# Editing a nanobody against an archaeal Roadblock/LAMTOR2 domain-containing protein

The target is a Roadblock/LAMTOR2 domain-containing protein from Archaea.

Target sequence: MGNNYDELTQKILALDPQVRFAGVANNKGELVAGGQKDDVEKLLAEDDVKMSIHYALQKRDLYTNLAYRIGNETSSITEYEKVTMITIPISSSELFLVSTEPRADYLKIIDAVRSELGLSGD

Starting nanobody, numbered sequentially along the chain: DVQLVESGGGLVQAGGSLRVSCAASGRTRFIYIMGWFRQAPGKEREFVAAINFMGGTTYYADSVKGRFTISRDSAKNTVYLQMNSLKPEDTAVYYCAAADVNLPPDLLIEELFDYWGQGTQVTVSS

Computed backbone of the complex, before any changes:
Amino acid sequence: MGNNYDELTQKILALDPQVRFAGVANNKGELVAGGQKDDVEKLLAEDDVKMSIHYALQKRDLYTNLAYRIGNETSSITEYEKVTMITIPISSSELFLVSTEPRADYLKIIDAVRSELGLSGD
Amino acid sequence: DVQLVESGGGLVQAGGSLRVSCAASGRTRFIYIMGWFRQAPGKEREFVAAINFMGGTTYYADSVKGRFTISRDSAKNTVYLQMNSLKPEDTAVYYCAAADVNLPPDLLIEELFDYWGQGTQVTVSS
Repeated sequence: MGNNYDELTQKILALDPQVRFAGVANNKGELVAGGQKDDVEKLLAEDDVKMSIHYALQKRDLYTNLAYRIGNETSSITEYEKVTMITIPISSSELFLVSTEPRADYLKIIDAVRSELGLSGD
Repeated sequence: DVQLVESGGGLVQAGGSLRVSCAASGRTRFIYIMGWFRQAPGKEREFVAAINFMGGTTYYADSVKGRFTISRDSAKNTVYLQMNSLKPEDTAVYYCAAADVNLPPDLLIEELFDYWGQGTQVTVSS
């Protein structure tokens, strides 16, 4: 299992019709793979997407201070009225980011990402 | 497993400079922090410097602040310690260390690092 994020993001975009966005962000807030699914309404402009990535990185930076007690974050799910955002840490410096329609099968998506990267040691 | 390999140690005159490096290999995806400890003969291993892999924040022991700089090359999974204005009291074996959880700065202690290199000798002659 390598670090080929282009193939993984395409797999996740195709995994479920409720997926709207699948991408990988680095610790500089840059989207290095993936993006918005074709023919899906954009809820966030490009600048807002960049802002949301920075917020996800800030949240991770704050909570990682607890990891020496409770372990590393494996995923998070935040449901909004119009969209759900899923964040999956995939390395110390990279986040896999997914957005979906509300009430999608979040665990299926998380499991698919983590399994493809060999992170599902359970 | 994670393997750490140091290089770049040696003999240098007081006031000189030396750069040591540490290359990480193996299961490096979740290395959150890498750093350097050192141990002089007859002394306990002490913290020198560390760099956080999430945001790149650096930390230094008071004894090396302003003289040593830690940096990383994320493409090569390599961490560097640039040691300037070296003093004889900097003579020690320098050990690379890594952890697969983030550590707050007050917990940059030997016991909380999971992986260790073999050490590289740095000798500063007067």

All structures and binding changes described here are computational predictions, and none has been observed experimentally.

1. The first step is R29Y, in CDR1 of the binder. Arg29 hydrogen-bonds to target Asn3, Tyr5 and the backbone of Ile90, lies against Ile90 and Ser91, and pairs backbone to backbone with Ser92. The variant is predicted to bind much more weakly, so the starting design remains the current lead. No reliable binding pose emerges. A rigid tyrosine ring probably cannot reproduce the reach and hydrogen bonding of arginine.

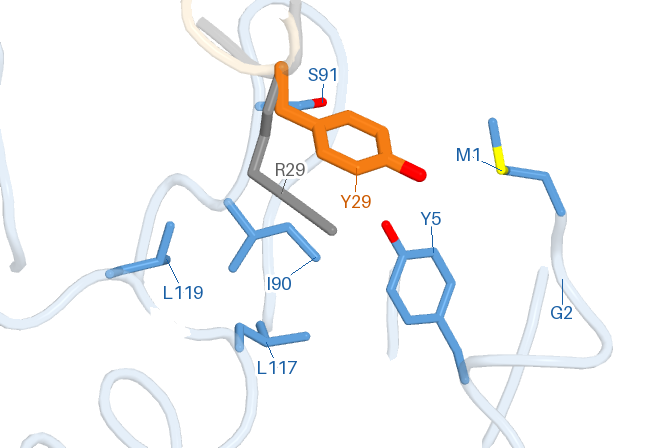
R29Y near target Tyr5, Ile90 and Ser91, with the old side chain gray, the new one orange and target residues blue. Each close-up shows one of several predicted models, with close polar atoms joined by dashes; only those that persist from model to model count as bonds in the text.

2. V101T adds a hydroxyl in CDR3, where the binder's Val101 only grazes target Ala67, Tyr68 and Asn72. The score is essentially unchanged, and the edit is not kept. Thr101 rests against Ala67 but finds no hydrogen-bond partner, which may explain why this swap of similar shapes matters so little.

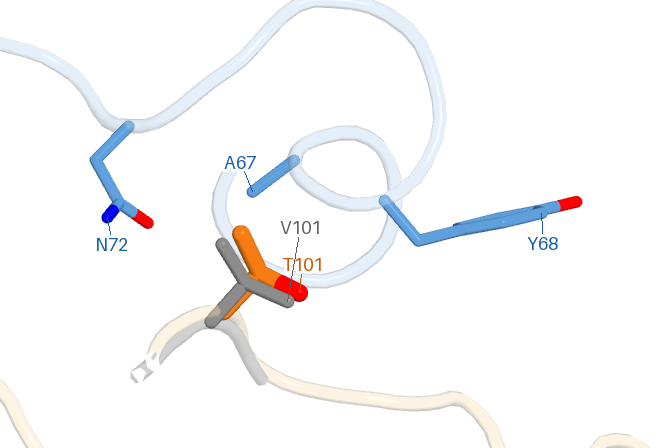
V101T with target Ala67, Tyr68 and Asn72.

3. F30L+L107P alters both CDR1 and CDR3. Binder Phe30 sits against target Pro89, Ile90, Ser91 and Leu119, while Leu107 touches Tyr68. The pair is computed to be strongly unfavorable and is dropped. The model cannot place the variant with confidence. Leucine may cover the largely nonpolar patch less fully, and proline may distort CDR3, but this step cannot separate the effects.

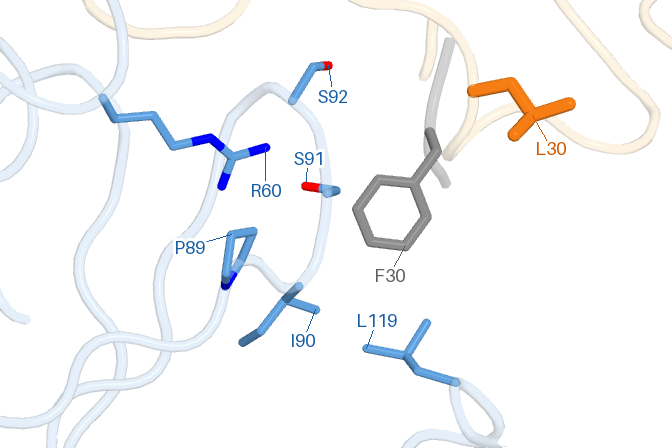
F30L with target Pro89, Ile90, Ser91 and Leu119.

4. In L103F, an aromatic ring replaces a CDR3 leucine that makes only glancing contact with target Tyr68. The variant is predicted to bind about as well as the current lead, which stays in place. Phe103 lies against Tyr68, and binder Asn102 gains a backbone-to-backbone hydrogen bond with the same residue. These added contacts bring no net benefit, for reasons the structure does not reveal.

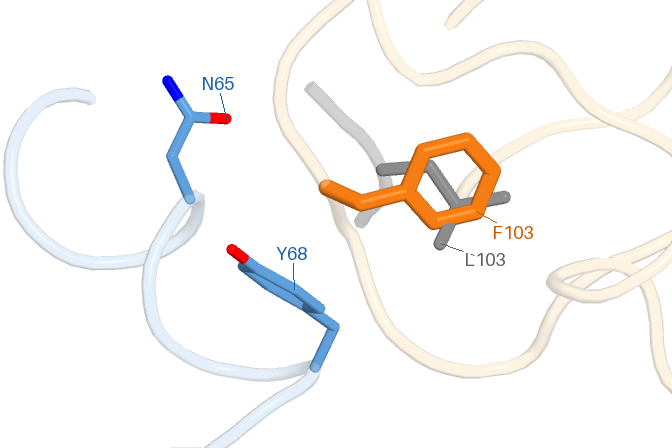
L103F beside target Asn65 and Tyr68.

5. R29H+L107I changes the binder arginine that bonds to target Asn3, Tyr5 and Ile90, together with the leucine that meets Tyr68. The result is inferior by the score, and neither edit is retained. Its pose is uncertain. Histidine, like tyrosine, lacks the long reach of arginine, a plausible cause, although the branched isoleucine could also contribute.

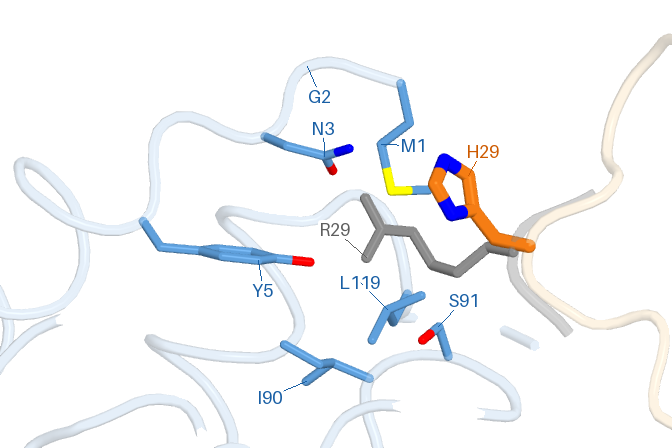
R29H among target Asn3, Tyr5, Ile90 and Ser91.

6. I31Y+D100S replaces residues that engage the target through their main chains: Ile31 in CDR1 hydrogen-bonds to target Ser92, and Asp100 in CDR3 to target Asn72. The modelled interface deteriorates sharply, and the current lead stands. No dependable pose is found. Since backbone bonds could in principle survive either edit, the contacts do not explain the loss; one or both side chains may help shape their loops.

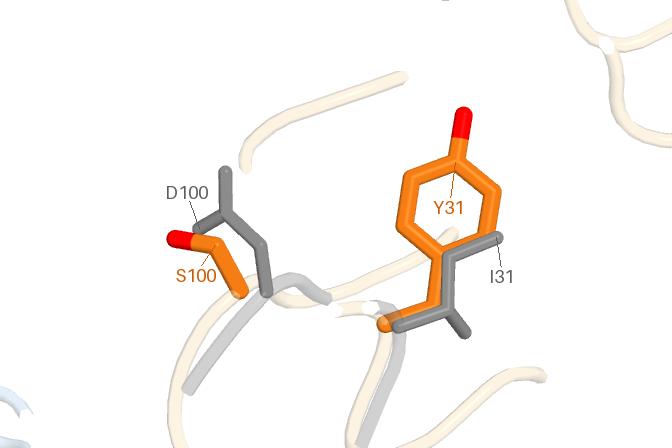
I31Y+D100S, with no target residue close enough to be drawn.

7. M54Y puts a ring into CDR2. The binder's Met54 rests against Arg60 and Thr64 on a target helix, and its backbone hydrogen-bonds to target Asn27. This variant is predicted to bind worse and is set aside. It has no well-defined placement on the target, perhaps because tyrosine is too bulky and stiff for the space beside the helix.

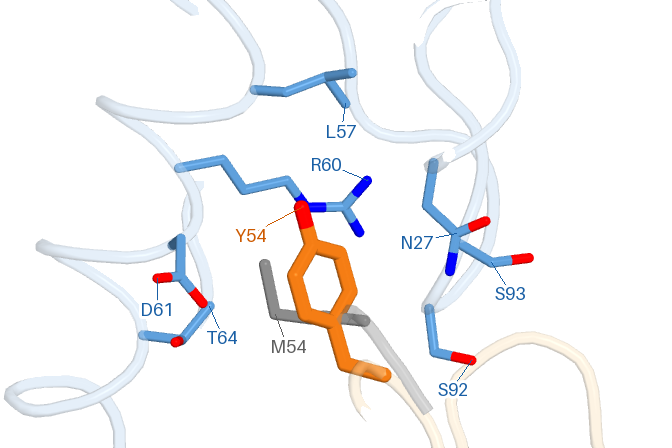
M54Y with target Asn27, Arg60, Asp61 and Thr64.

8. Y32I+F53W edits an aromatic residue in each of CDR1 and CDR2. Tyr32 hydrogen-bonds to target Arg60 and contacts Asn72 and Ser92, whereas Phe53 bonds through its backbone to Asn27. Binding is predicted to be far weaker, and the pair is discarded. The modelled complex is unreliable. Isoleucine removes both the ring and the hydroxyl of Tyr32, and tryptophan may crowd CDR2, so either could be responsible.

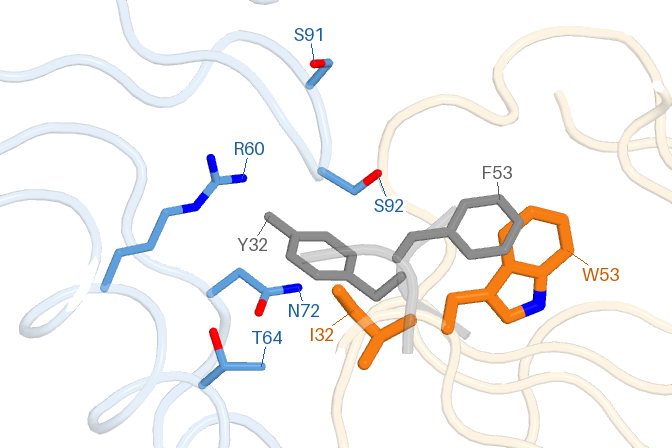
Y32I+F53W near target Arg60, Thr64, Asn72 and Ser92.

9. F30L is now made alone, at the binder phenylalanine that covers target Pro89, Ile90, Ser91 and Leu119. The edit is computed to be unfavorable, leaving the starting design as the current lead. Again the pose is doubtful, which suggests that hydrophobicity alone cannot substitute for the broad ring. The loss is smaller than in step 3, so L107P probably added to the damage there.

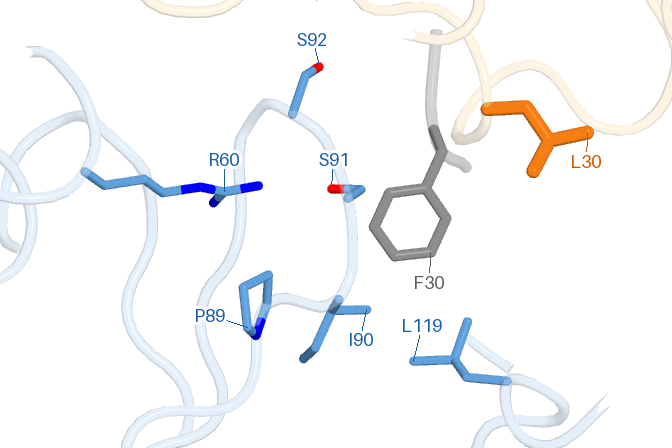
F30L alone, facing target Pro89, Ile90, Ser91 and Leu119.

10. G55R introduces a long, positively charged side chain at a CDR2 glycine that has no consistent contact with the target. The variant is predicted to bind more tightly and becomes the current lead. Arg55 lies against target Asp61 and forms a salt bridge with it. The gain probably comes from reaching helix surface that glycine leaves uncovered, though this step does not distinguish charge from simple contact.

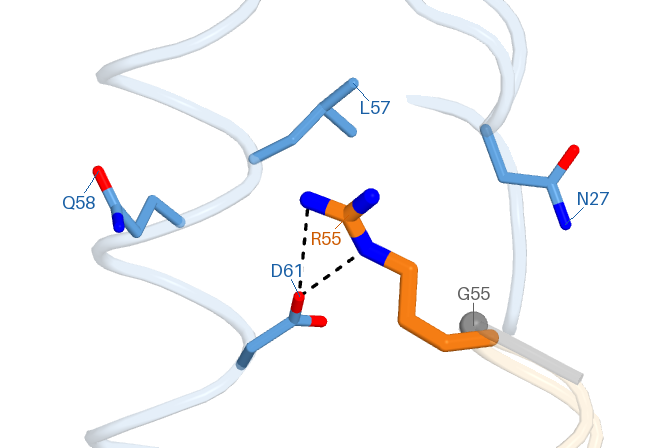
G55R with target Asn27, Leu57, Gln58 and Asp61.

11. F30L is applied to the lead that carries Arg55, in which Phe30 still contacts target Pro89, Ile90, Ser91 and Leu119. The modelled interface deteriorates, and Phe30 is kept. The variant again lacks a trustworthy pose, so the added CDR2 contact apparently does not make up for a smaller side chain in CDR1.

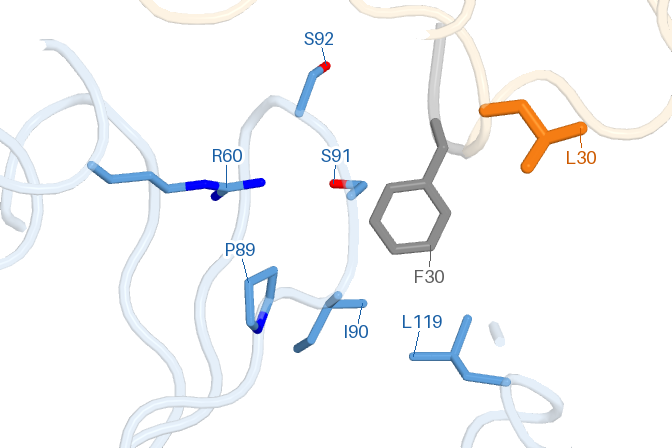
F30L in the Arg55 background, near target Pro89, Ile90 and Leu119.

12. F30V offers the same target patch, formed by Pro89, Ile90, Ser91 and Leu119, a short branched side chain in place of the ring. It is inferior to the current lead by the score and is not adopted. Its binding mode cannot be assigned with confidence. Valine and leucine together suggest that this position needs the size or flat face of phenylalanine.

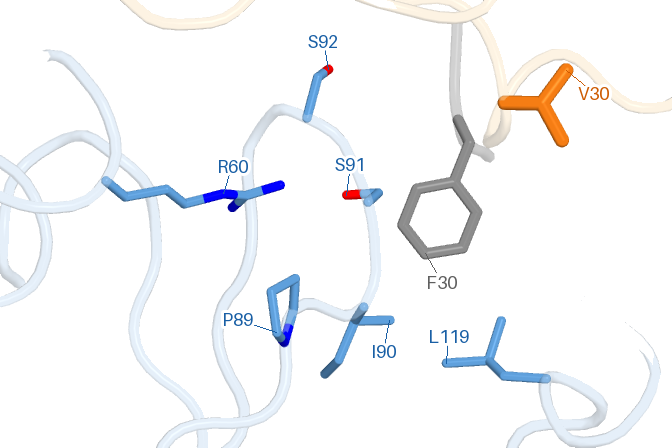
F30V with target Pro89, Ile90, Ser91 and Leu119.

13. Y32G+N102K removes the binder side chain that meets target Arg60, Asn72 and Ser92, and puts a lysine into CDR3. In the current lead, Asn102 touches target Thr64 and hydrogen-bonds to Asn65. The combination is predicted to bind far worse and is abandoned. No convincing complex results. Like step 8, this is consistent with a need for Tyr32, but the lysine may carry a cost of its own.

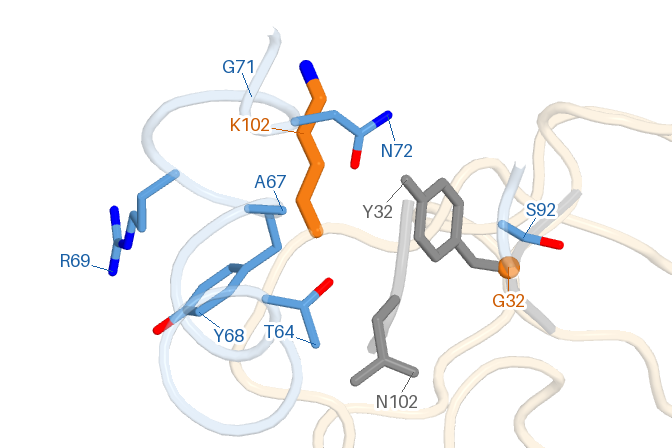
Y32G+N102K laid onto the earlier design's pose, near target Thr64, Tyr68, Asn72 and Ser92.

14. R55F exchanges the CDR2 arginine, which contacts target Asp61 and forms a salt bridge with it, for an uncharged ring. The edit is computed to be neutral, and Arg55 stays. Phe55 still lies against Asp61, and binder Val101 gains contact with target Tyr68. Because the salt bridge can be lost without penalty, the benefit in step 10 may owe more to covering the helix than to pairing charges.

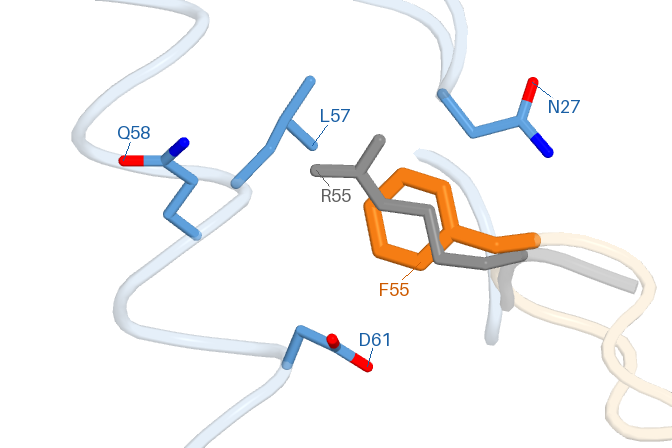
R55F with target Asn27, Leu57, Gln58 and Asp61.

15. G56D+N102G gives a side chain to CDR2 and takes one from CDR3. Gly56 has no stable target contact, while Asn102 meets target Thr64 and hydrogen-bonds to Asn65. The modelled interface improves, and both edits enter the current lead. Asp56 hydrogen-bonds to target Asn27, and the backbone of Gly102 bonds to Asn72 and to the backbone of Tyr68. Binder Arg55 gains contact with Leu57 and Pro104 with Asn65, although the Arg55 salt bridge and the Met54 backbone bond to Asn27 disappear. Glycine may let CDR3 settle closer while aspartate secures CDR2, but neither edit can be credited separately.

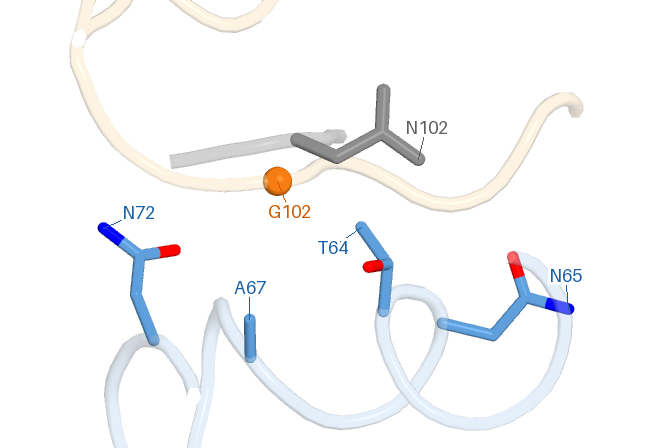
N102G with target Thr64, Asn65, Ala67 and Asn72.

16. L107M substitutes a flexible, unbranched side chain for the CDR3 leucine that touches target Tyr68. The variant is level with the current lead by the score, and leucine is retained. Met107 makes the same contact, suggesting that either nonpolar side chain serves against this ring.

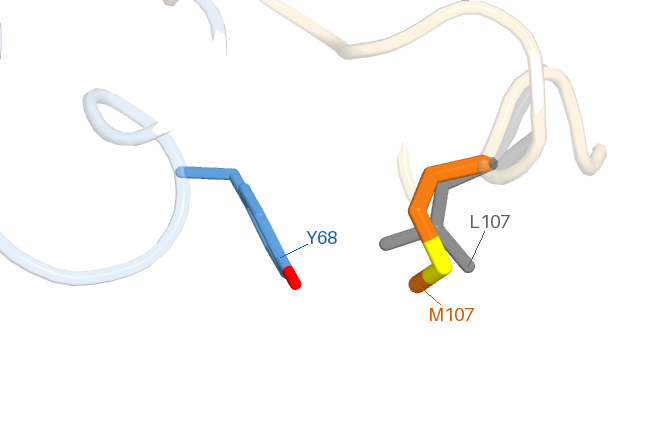
L107M beside target Tyr68.

17. Y32F removes only the hydroxyl from the binder tyrosine that hydrogen-bonds to target Arg60 and lies against Asn72 and Ser92. It is predicted to bind more weakly and is not carried forward. Phe32 keeps the contacts with Asn72 and Ser92 and adds Thr64, but the Arg60 bond is gone. Elsewhere, binder Arg29 gains a hydrogen bond to Tyr5 and Met54 regains its bond to Asn27, while Arg55 loses Leu57. With the ring preserved, the missing hydroxyl bond is the likeliest cause, and isoleucine and glycine lack it too.

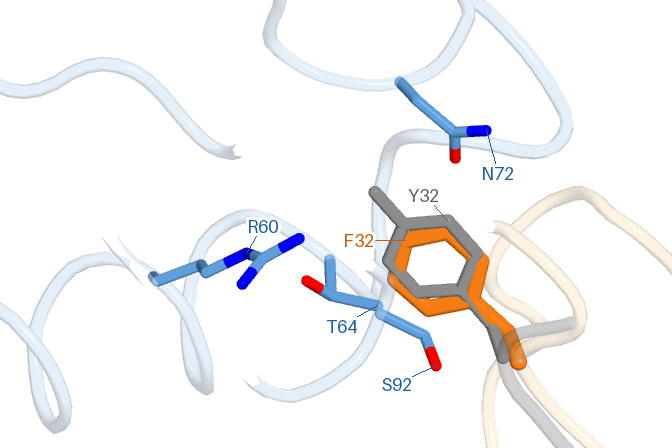
Y32F with target Arg60, Thr64, Asn72 and Ser92.

18. M54S places a small polar residue in CDR2, where Met54 now rests against target Asp61 and Thr64. The variant is superior by the score and becomes the current lead. Ser54 contacts Asp61 and hydrogen-bonds to it. Binder Tyr32 also gains close contact with Arg60 and Thr64, and Asn52 forms a hydrogen bond to Thr64. Serine probably suits this polar helix face and lets its neighbors approach, which would also fit the loss seen with tyrosine in step 7.

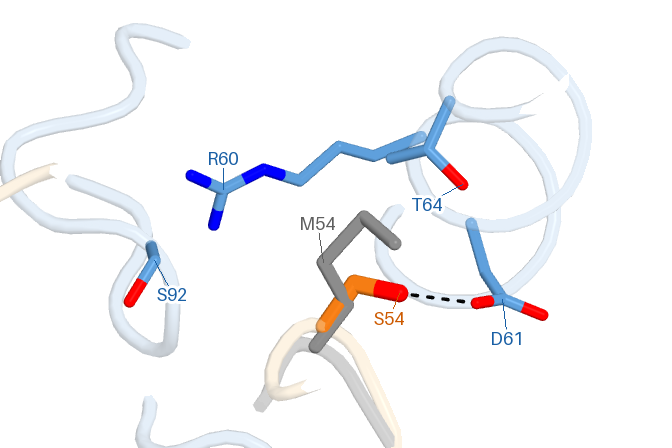
M54S with target Arg60, Asp61, Thr64 and Ser92.

The best design overall carries M54S+G55R+G56D+N102G. It is predicted to bind far better than the starting nanobody, and its interface is modelled with confidence.

Final sequence: DVQLVESGGGLVQAGGSLRVSCAASGRTRFIYIMGWFRQAPGKEREFVAAINFSRDTTYYADSVKGRFTISRDSAKNTVYLQMNSLKPEDTAVYYCAAADVGLPPDLLIEELFDYWGQGTQVTVSS

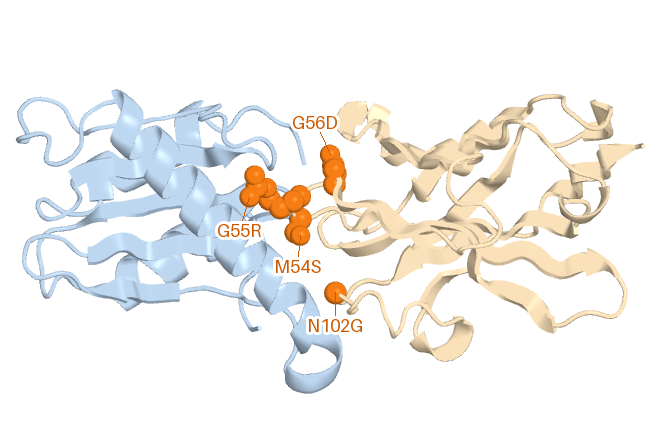
The whole final complex, with the target pale blue, the binder pale orange and the side chains that differ from the start as orange spheres.

Against the target's Pro89–Ser91 strand and the loop that follows, the predictions favor preserving CDR1. Binder position 29 prefers arginine, which reaches the Ile90 backbone, and position 30 prefers phenylalanine, which covers the strand and Leu119. The backbones of residues 29 and 31 hold target Ser92. Position 32 prefers tyrosine, apparently because its hydroxyl bonds to target Arg60.

Along the target helix from Leu57 to Thr64, the predictions favor a small hydrogen-bonding residue at binder position 54 and a substantial side chain at 55, where arginine and phenylalanine do about equally well. Aspartate at 56, facing target Asn27, and glycine at 102, bonding to target Tyr68 and Asn72, are supported only as a pair. The rest of the CDR3 contact around Ala67 and Tyr68 tolerates modest changes at 101, 103 and 107 without gaining from them.

The predictions argue against tyrosine at 29 or 54, smaller aliphatic residues at 30, and removal of the hydroxyl at 32. Histidine at 29, proline at 107 and changes at 31, 53 or 100 also warrant caution, although each was examined only alongside another edit.